# Fitting a nanobody to a transcriptional activator from Actinophytocola oryzae

An arginine projects from a helix of the target, an Actinophytocola oryzae transcriptional activator, offering a charged tip and a long hydrocarbon stem among leucines, alanines and glutamates.

Target sequence, possibly a single domain: MARGPAQALSLVDALAMDKRLTGHHRLHAVRAHLLEMSGDTEGALAEYRLAAGLTRSLPEQRYLHTRAAALATRTRHPSWPARPGQPG

Starting nanobody: EVQLQASGGGLVQAGGSLRLSCAASRSISSFILMGWYRQAPGKQRELVASITSKGRTAYPDSVKGRFAISRDNAENTVYLQMNSLKPEDTAVYYCNTEDSSGREFWGQGTQVTVSS

This is the structural model for those sequences.
């Protein structure tokens, strides 16, 4: 059985069934995080931007756009140390 | 500097189709994300389609299954195929791109009007 991000993406689907009241943007934000962990930073960027467009909360929009921007910078600078908790 | 030119809007009857184009002034292979947004009068601008440099697409539920984003690197153009159009799709549509340094570039809007 595959483990890590692929298994976590399946769990996100199950959580979406239980967390429908939190809205679709949170599903996309969690999926973005999991794609980032799996090394698909461009996929993560797309999901963060989609999540930002779906929420009406300005603080959440700013957070999600900031996450997307940090991913964009990391994707195009291969010598950048891409360690958790230190995006730049 | 990047210039984006969106075109292909117009008036169409409900159930119809339109194809929007967004031509870039430089190679689109240098962008990590390209997308289409729309804004109707009195409403917030919303993302309706995005595509990554690897071809992964994303859509909100409101257009999923009806809209398809694609890219043509040889023509430096991103397309939005809009099918089964509804009056609720009436809006100004904007394309945008994002480069590796996180800079966003926006095109001028193109009006799409869907009549009942």
């Amino acid at each position: 059985m595959a483990r890590g991000p692929a298994q976590a993406l399946s769990l996100v689907d199950a959580l979406a069934m239980d967390k429908r009241l939190t809205g679709h943007h949170r599903l996309h934000a969690v999926r973005a995080h999991l794609l980032e962990m799996s090394g698909d930073t461009e996929g993560a960027l797309a999901e963060y931007r989609l999540a930002a467009g779906l929420t009406r909360s300005l603080p959440e929009q700013r957070y999600l756009h900031t996450r997307a921007a940090a991913l964009a910078t990391r994707t195009r600078h291969p010598s950048w140390p891409a360690r958790p908790g230190q995006p730049g | 500097e990047v210039q984006l030119q969106a075109s292909g809007g117009g008036l169409v009857q409900a159930g119809g189709s339109l194809r929007l184009s967004c031509a870039a002034s430089r190679s689109i292979s240098s962008f990590i994300l390209m997308g289409w947004y729309r804004q109707a009068p009195g409403k917030q601008r919303e993302l309706v389609a995005s595509i990554t440099s690897k071809g992964r697409t994303a859509y909100p539920d409101s257009v999923k299954g009806r809209f398809a984003i694609s890219r043509d690197n040889a023509e430096n153009t991103v397309y939005l195929q809009m099918n089964s159009l509804k009056p609720e799709d009436t809006a100004v549509y904007y394309c945008n791109t994002e480069d590796s340094s996180g800079r966003e570039f926006w095109g001028q809007g193109t009006q799409v009007t869907v009549s009942s």

Every structure here is modeled, and every verdict on binding is computed from those models rather than measured. Numbering runs sequentially along each chain, without an antibody scheme, and substitutions always belong to the nanobody.

Initially that arginine, target R49, forms salt bridges with nanobody E98 and E104. Each round starts from the best design so far.

## Round 1

What follows from T to K at position 52 and K to T at position 54, both in CDR2?

Prediction: The design ranks worse. T52 rests against target E42, while K54 only grazes target D40 and E42. The variant cannot be placed reliably, and neither substitution can be blamed alone.

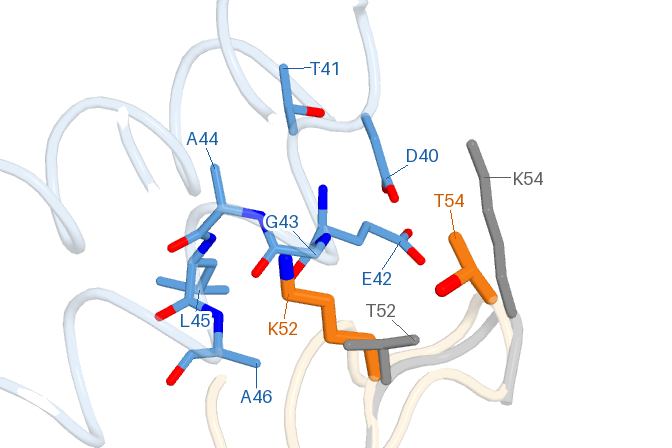
Substitutions T to K at position 52 and K to T at position 54 near target D40 and E42, with old side chains gray, new ones orange and target residues blue. Each close-up shows one of several predicted models, with close polar atoms joined by dashes; the discussion ignores those that don't recur across predictions.

## Round 2

How does CDR1 respond to I to A at position 32 and M to A at position 34?

Prediction: Predicted binding is weaker. I32 lies against target E42 and L45, whereas M34 has no lasting contact. Trimming both leaves no dependable binding mode, perhaps through lost packing or loop support.

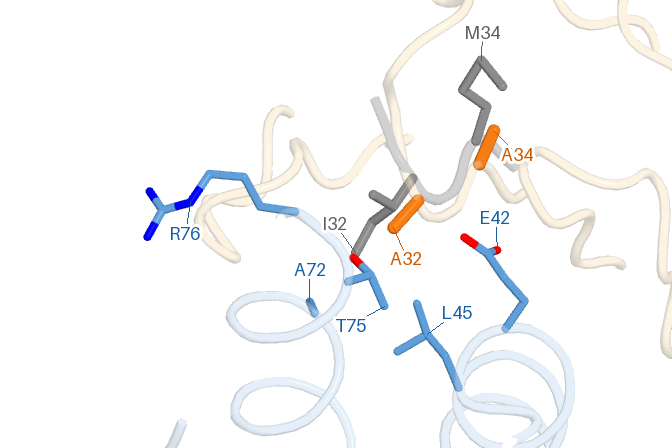
Alanine substitutions at positions 32 and 34, with target E42 and L45.

## Round 3

Does S to A at position 101, in CDR3, matter?

Prediction: The ranking is about the same. Serine skims target T73, while alanine settles against target R76. The exchange appears even and is not kept.

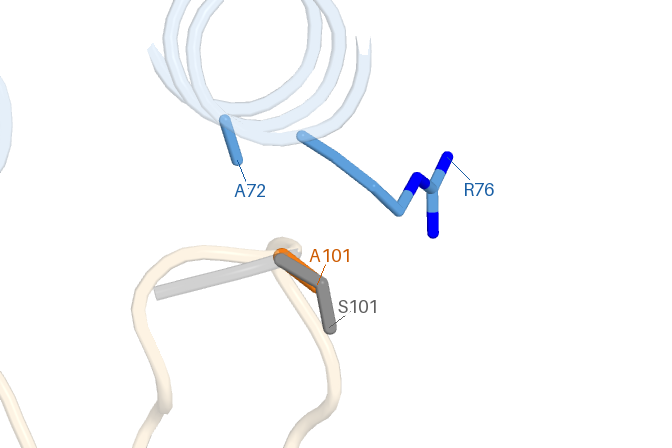
S to A at position 101, with target A72 and R76.

## Round 4

What about F to H at position 31, in CDR1, with S to R at position 50, in CDR2?

Prediction: The pair makes a poorer predicted binder. F31 has no persistent contact, and S50 just reaches target A46. Arginine may crowd that spot, but the variant's placement is uncertain and histidine could contribute.

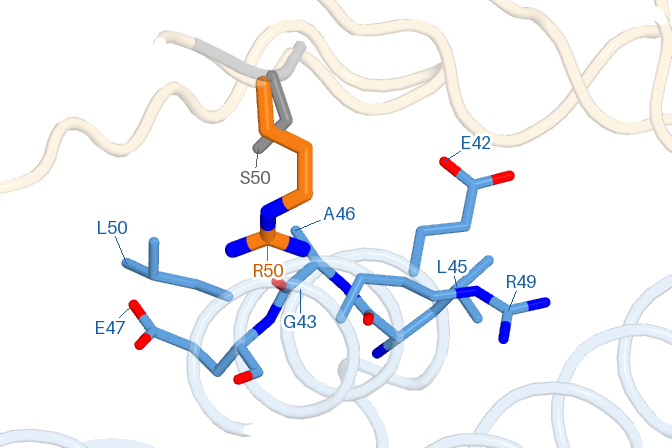
S to R at position 50, with target A46, R49 and L50.

## Round 5

What happens in CDR2 with S to A at position 53 and Y to L at position 59?

Prediction: Predicted binding is essentially unchanged. Position 53 loses its hydrogen bonds to target E42, and position 59 trades a faint contact with target L50 for one with L54. The contacts do not explain why this costs so little. Neither substitution is kept.

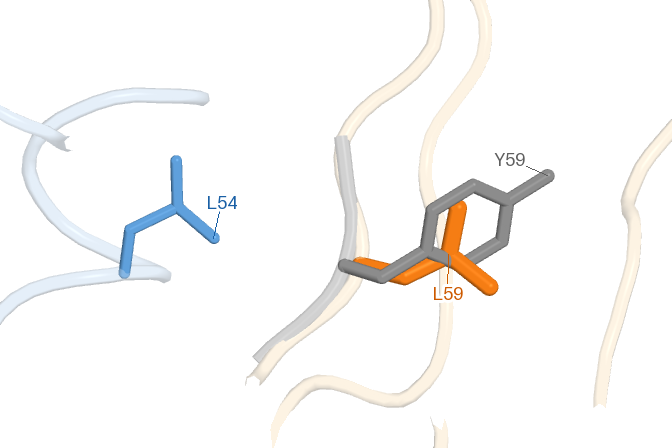
Y to L at position 59, with target L54.

## Round 6

How does S to D at position 100, in CDR3, fare?

Prediction: It is predicted to weaken binding. Serine brushes target A72 and T73, and aspartate yields no convincing complex. A charge may be awkward beside these uncharged residues.

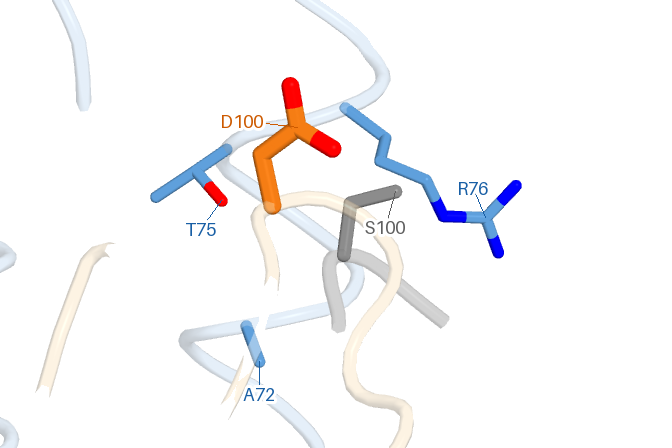
S to D at position 100, with target A72, T75 and R76.

## Round 7

What does E to M at position 98, in CDR3, do?

Prediction: The design ranks about level and is set aside. Methionine retains contact with target L45 and adds A72, but forfeits the salt bridge to R49. The nanobody shifts, and its Y37 hydrogen-bonds to that arginine, possibly offsetting the loss.

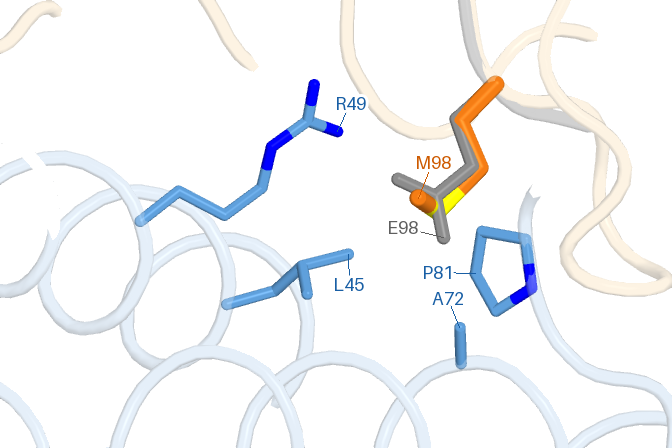
E to M at position 98, with target L45, R49 and A72.

## Round 8

What comes of R to W at position 56, in CDR2, and G to W at position 102, in CDR3?

Prediction: A weaker binder is expected. R56 forms a salt bridge with target E47, which tryptophan cannot reproduce, and G102 lightly meets target A72. No reliable arrangement emerges, and either lost charge or added bulk could be responsible.

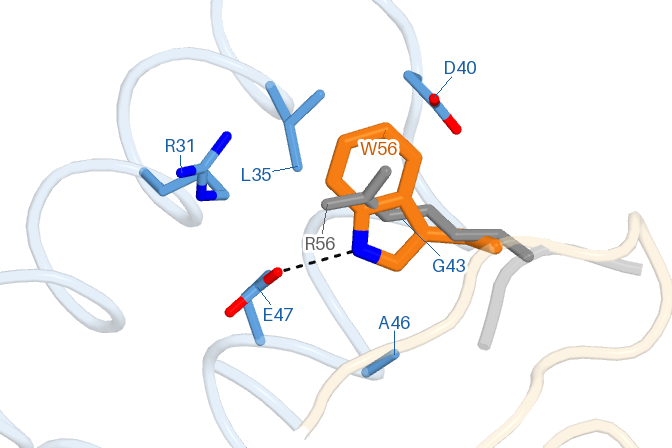
R to W at position 56, with target R31 and E47.

## Round 9

What does I to A at position 32 do alone?

Prediction: It ranks worse, with no trustworthy placement. Alanine probably cannot fill the space isoleucine occupies against target E42 and L45, so the change at position 34 in round 2 is not needed to produce a loss.

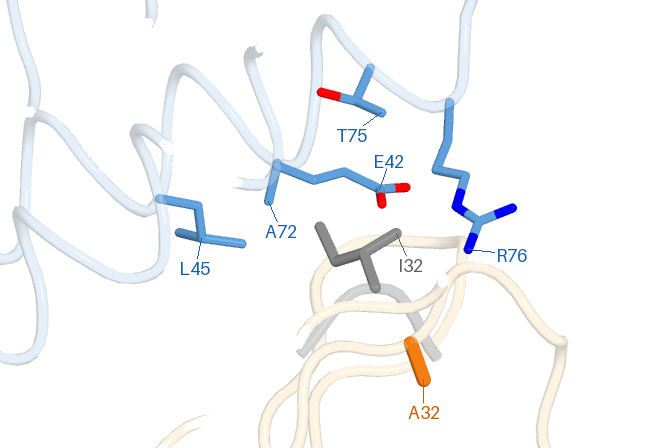
I to A at position 32, with target E42 and L45.

## Round 10

How do I to Q at position 32 and T to K at position 52 compare with the best design so far?

Prediction: Predicted binding is weaker. Both original residues lean on target E42, and I32 also meets target L45. The variant's orientation is unresolved. Compact, branched side chains may suit this spot better than long polar ones, even a lysine opposite glutamate.

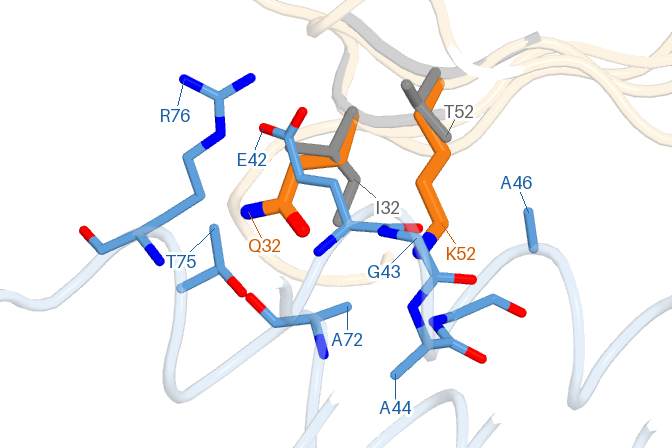
I to Q at position 32 and T to K at position 52, with target E42 and L45.

## Round 11

What is the effect of E to T at position 98?

Prediction: It ranks better and becomes the best design so far. Threonine replaces glutamate's salt bridge to target R49 with a hydrogen bond and gives up contact with target L45. The nanobody shifts, and its framework Q44 gains hydrogen bonds to target Q61 and the backbone of target G53 and T55. The shorter side chain may help by permitting this new seating.

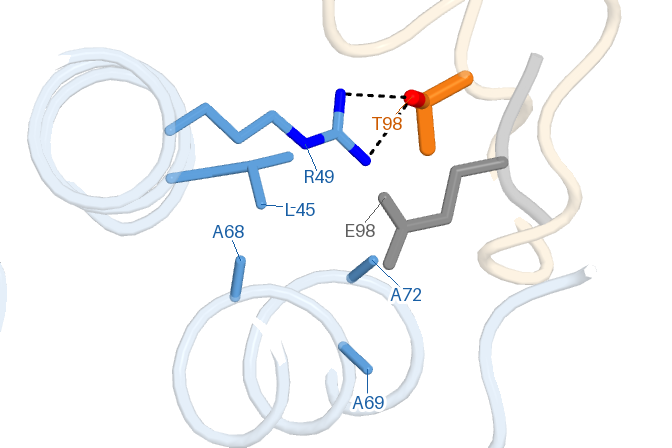
E to T at position 98, with target L45 and R49.

## Round 12

Where does T to L at position 98 lead?

Prediction: The result is a poorer predicted binder. Leucine contacts target L45 and A72 but loses the hydrogen bond to R49, although nanobody N96 gains one. Like methionine earlier, it suggests that extra nonpolar contact here brings no net benefit.

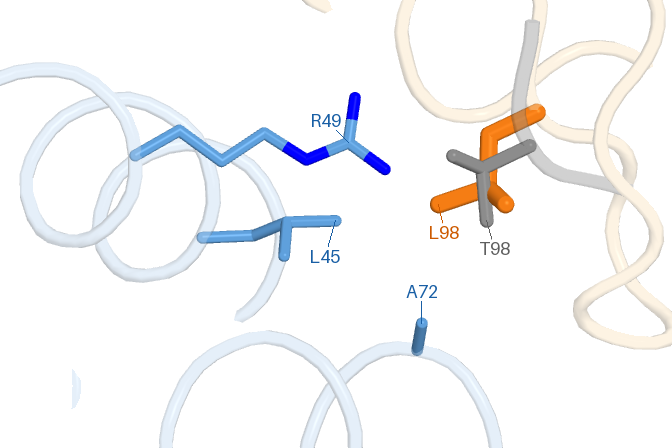
T to L at position 98, with target L45, R49 and A72.

## Round 13

What follows from G to T at position 102?

Prediction: The design ranks far worse. In the best design so far, G102 shares a backbone-to-backbone hydrogen bond with target A72. Threonine leaves no credible complex, perhaps because its branched side chain obstructs that close approach.

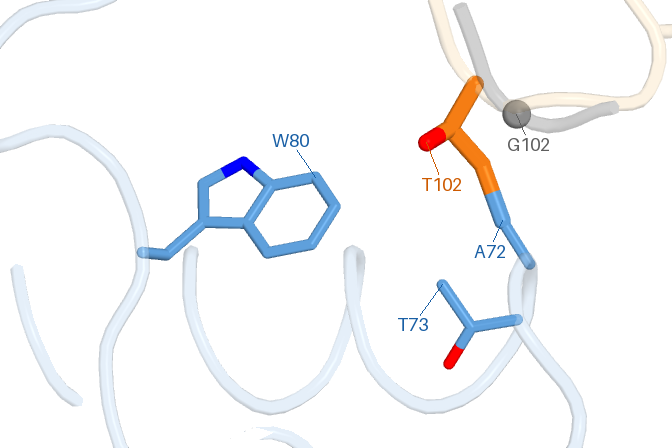
G to T at position 102, with target A72 and T73.

## Round 14

And G to D at position 102?

Prediction: Predicted binding is far weaker. Again, the backbone bond to target A72 gives way to an uncertain placement. Two different side chains faring alike suggests that glycine's small size or flexibility matters.

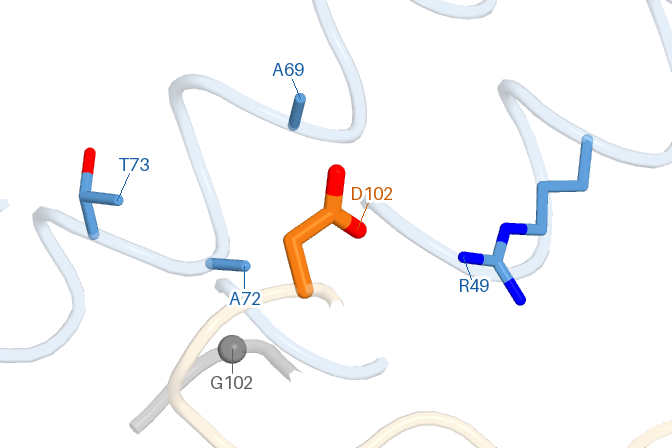
G to D at position 102, with target A72 and T73.

## Round 15

What results from S to D at position 50 and S to A at position 100?

Prediction: A much weaker binder is expected. S50 grazes target A46, and S100 now has a backbone hydrogen bond with target T75. The variant has no well-defined fit. Burying a charge near A46 could be costly, but the two effects cannot be separated.

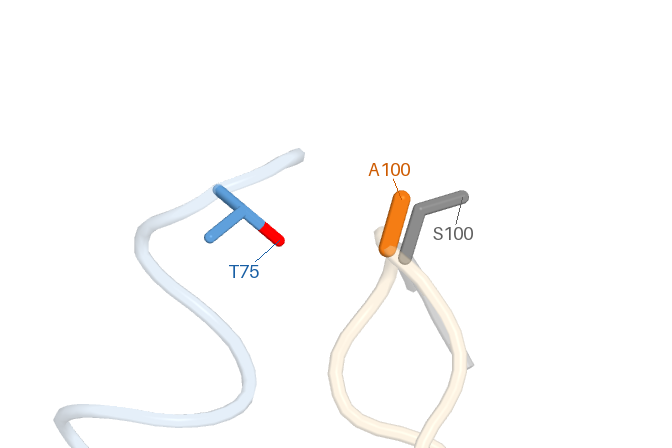
S to A at position 100, with target T75.

## Round 16

How does L to F at position 33, in CDR1, fare?

Prediction: It is predicted to strengthen binding and is carried forward. Leucine lies against target L45, A46 and R49, and phenylalanine against A46 and R49. No new partner explains the gain, though the flat ring may cover the alanine and the arginine's stem more snugly.

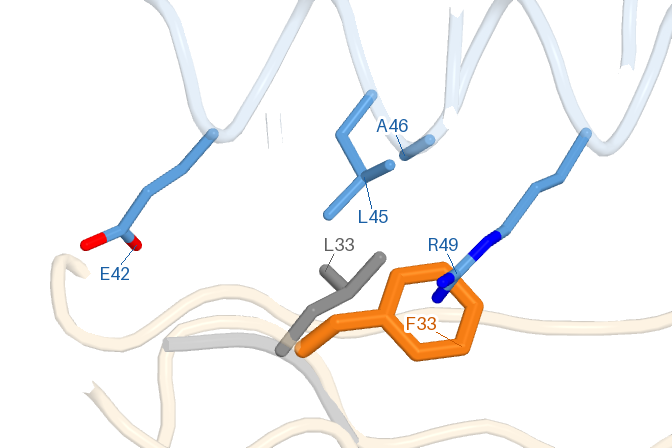
L to F at position 33, with target L45, A46 and R49.

## Round 17

With F33 in the nanobody, what does T to E at position 98 do?

Prediction: It ranks far worse. Threonine hydrogen-bonds to target R49, while glutamate yields no dependable complex despite its original salt bridge. The longer, charged side chain may be incompatible with the current seating or with F33.

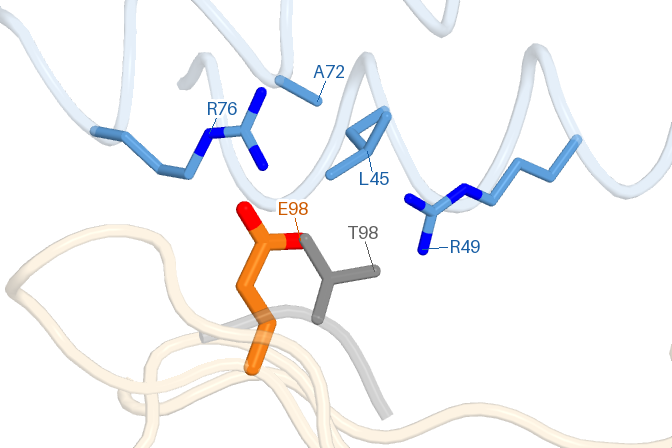
T to E at position 98, with target L45 and R49.

## Round 18

What comes of S to G at position 53 and S to H at position 101?

Prediction: This is a better predicted binder, and both substitutions are kept. Glycine loses serine's side-chain hydrogen bond to target E42 but preserves the backbone one. Histidine rests against target R76, where serine only skims A72 and R76. Nanobody K54 gains packing and a backbone hydrogen bond with target E42, and nanobody R56 nestles against target E47. Neither substitution can take sole credit.

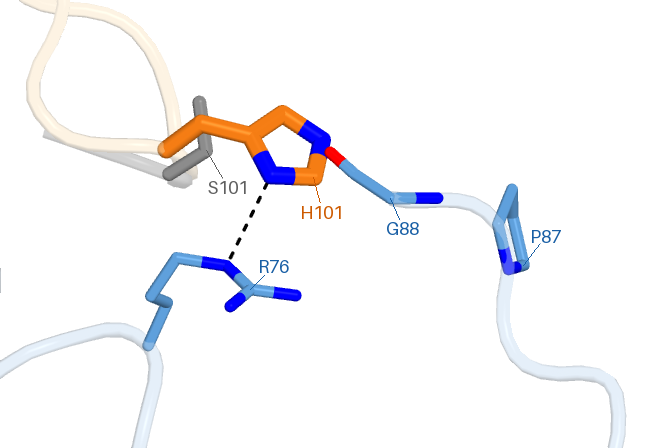
S to H at position 101, with target R76.

## Round 19

In this new background, how does T to E at position 98 fare?

Prediction: Predicted binding is far weaker, so T98 stays. Replacing this hydrogen-bond partner of target R49 again leaves the nanobody without a reliable placement, suggesting that opposite charge alone is not enough.

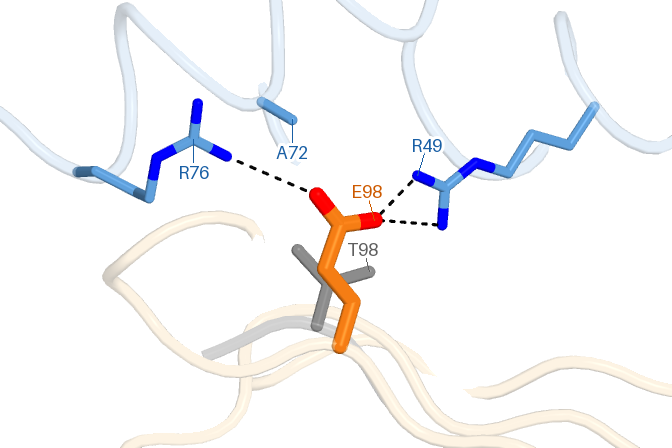
T to E at position 98, with target R49, A72 and R76.

## What this target wants from a binder

The best design overall comes from round 18: EVQLQASGGGLVQAGGSLRLSCAASRSISSFIFMGWYRQAPGKQRELVASITGKGRTAYPDSVKGRFAISRDNAENTVYLQMNSLKPEDTAVYYCNTTDSHGREFWGQGTQVTVSS

It carries L to F at position 33, S to G at position 53, E to T at position 98 and S to H at position 101. It ranks far better than the start, and its modeled interface is moderately confident.

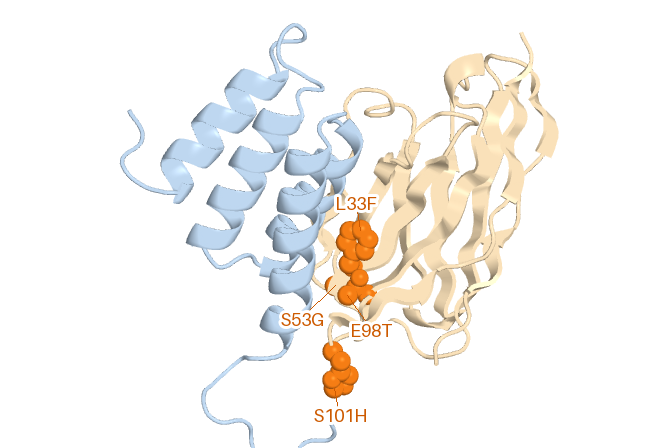
The final complex, with the target pale blue, the nanobody pale orange and side chains that differ from the start as orange spheres.

Around target R49, the predictions favor an aromatic ring at position 33 and a short hydrogen-bonding threonine at 98, with nanobody E104 supplying the salt bridge. They favor a branched hydrophobic residue at 32 against target E42 and L45, glycine at 102 and, as a pair, glycine at 53 with histidine at 101.

Other modeled contacts are never tested singly. Nanobody T52 and K54 meet target E42, and nanobody R56 pairs with target E47. Framework L47 and P60 cover target L50, while framework Q44 and D61 add hydrogen bonds.

The predictions argue against alanine at 32, leucine or glutamate at 98, aspartate at 100, and threonine or aspartate at 102. Charged residues at 50, lysine at 52 and tryptophan at 56 also look unfavorable, though only on evidence from paired substitutions.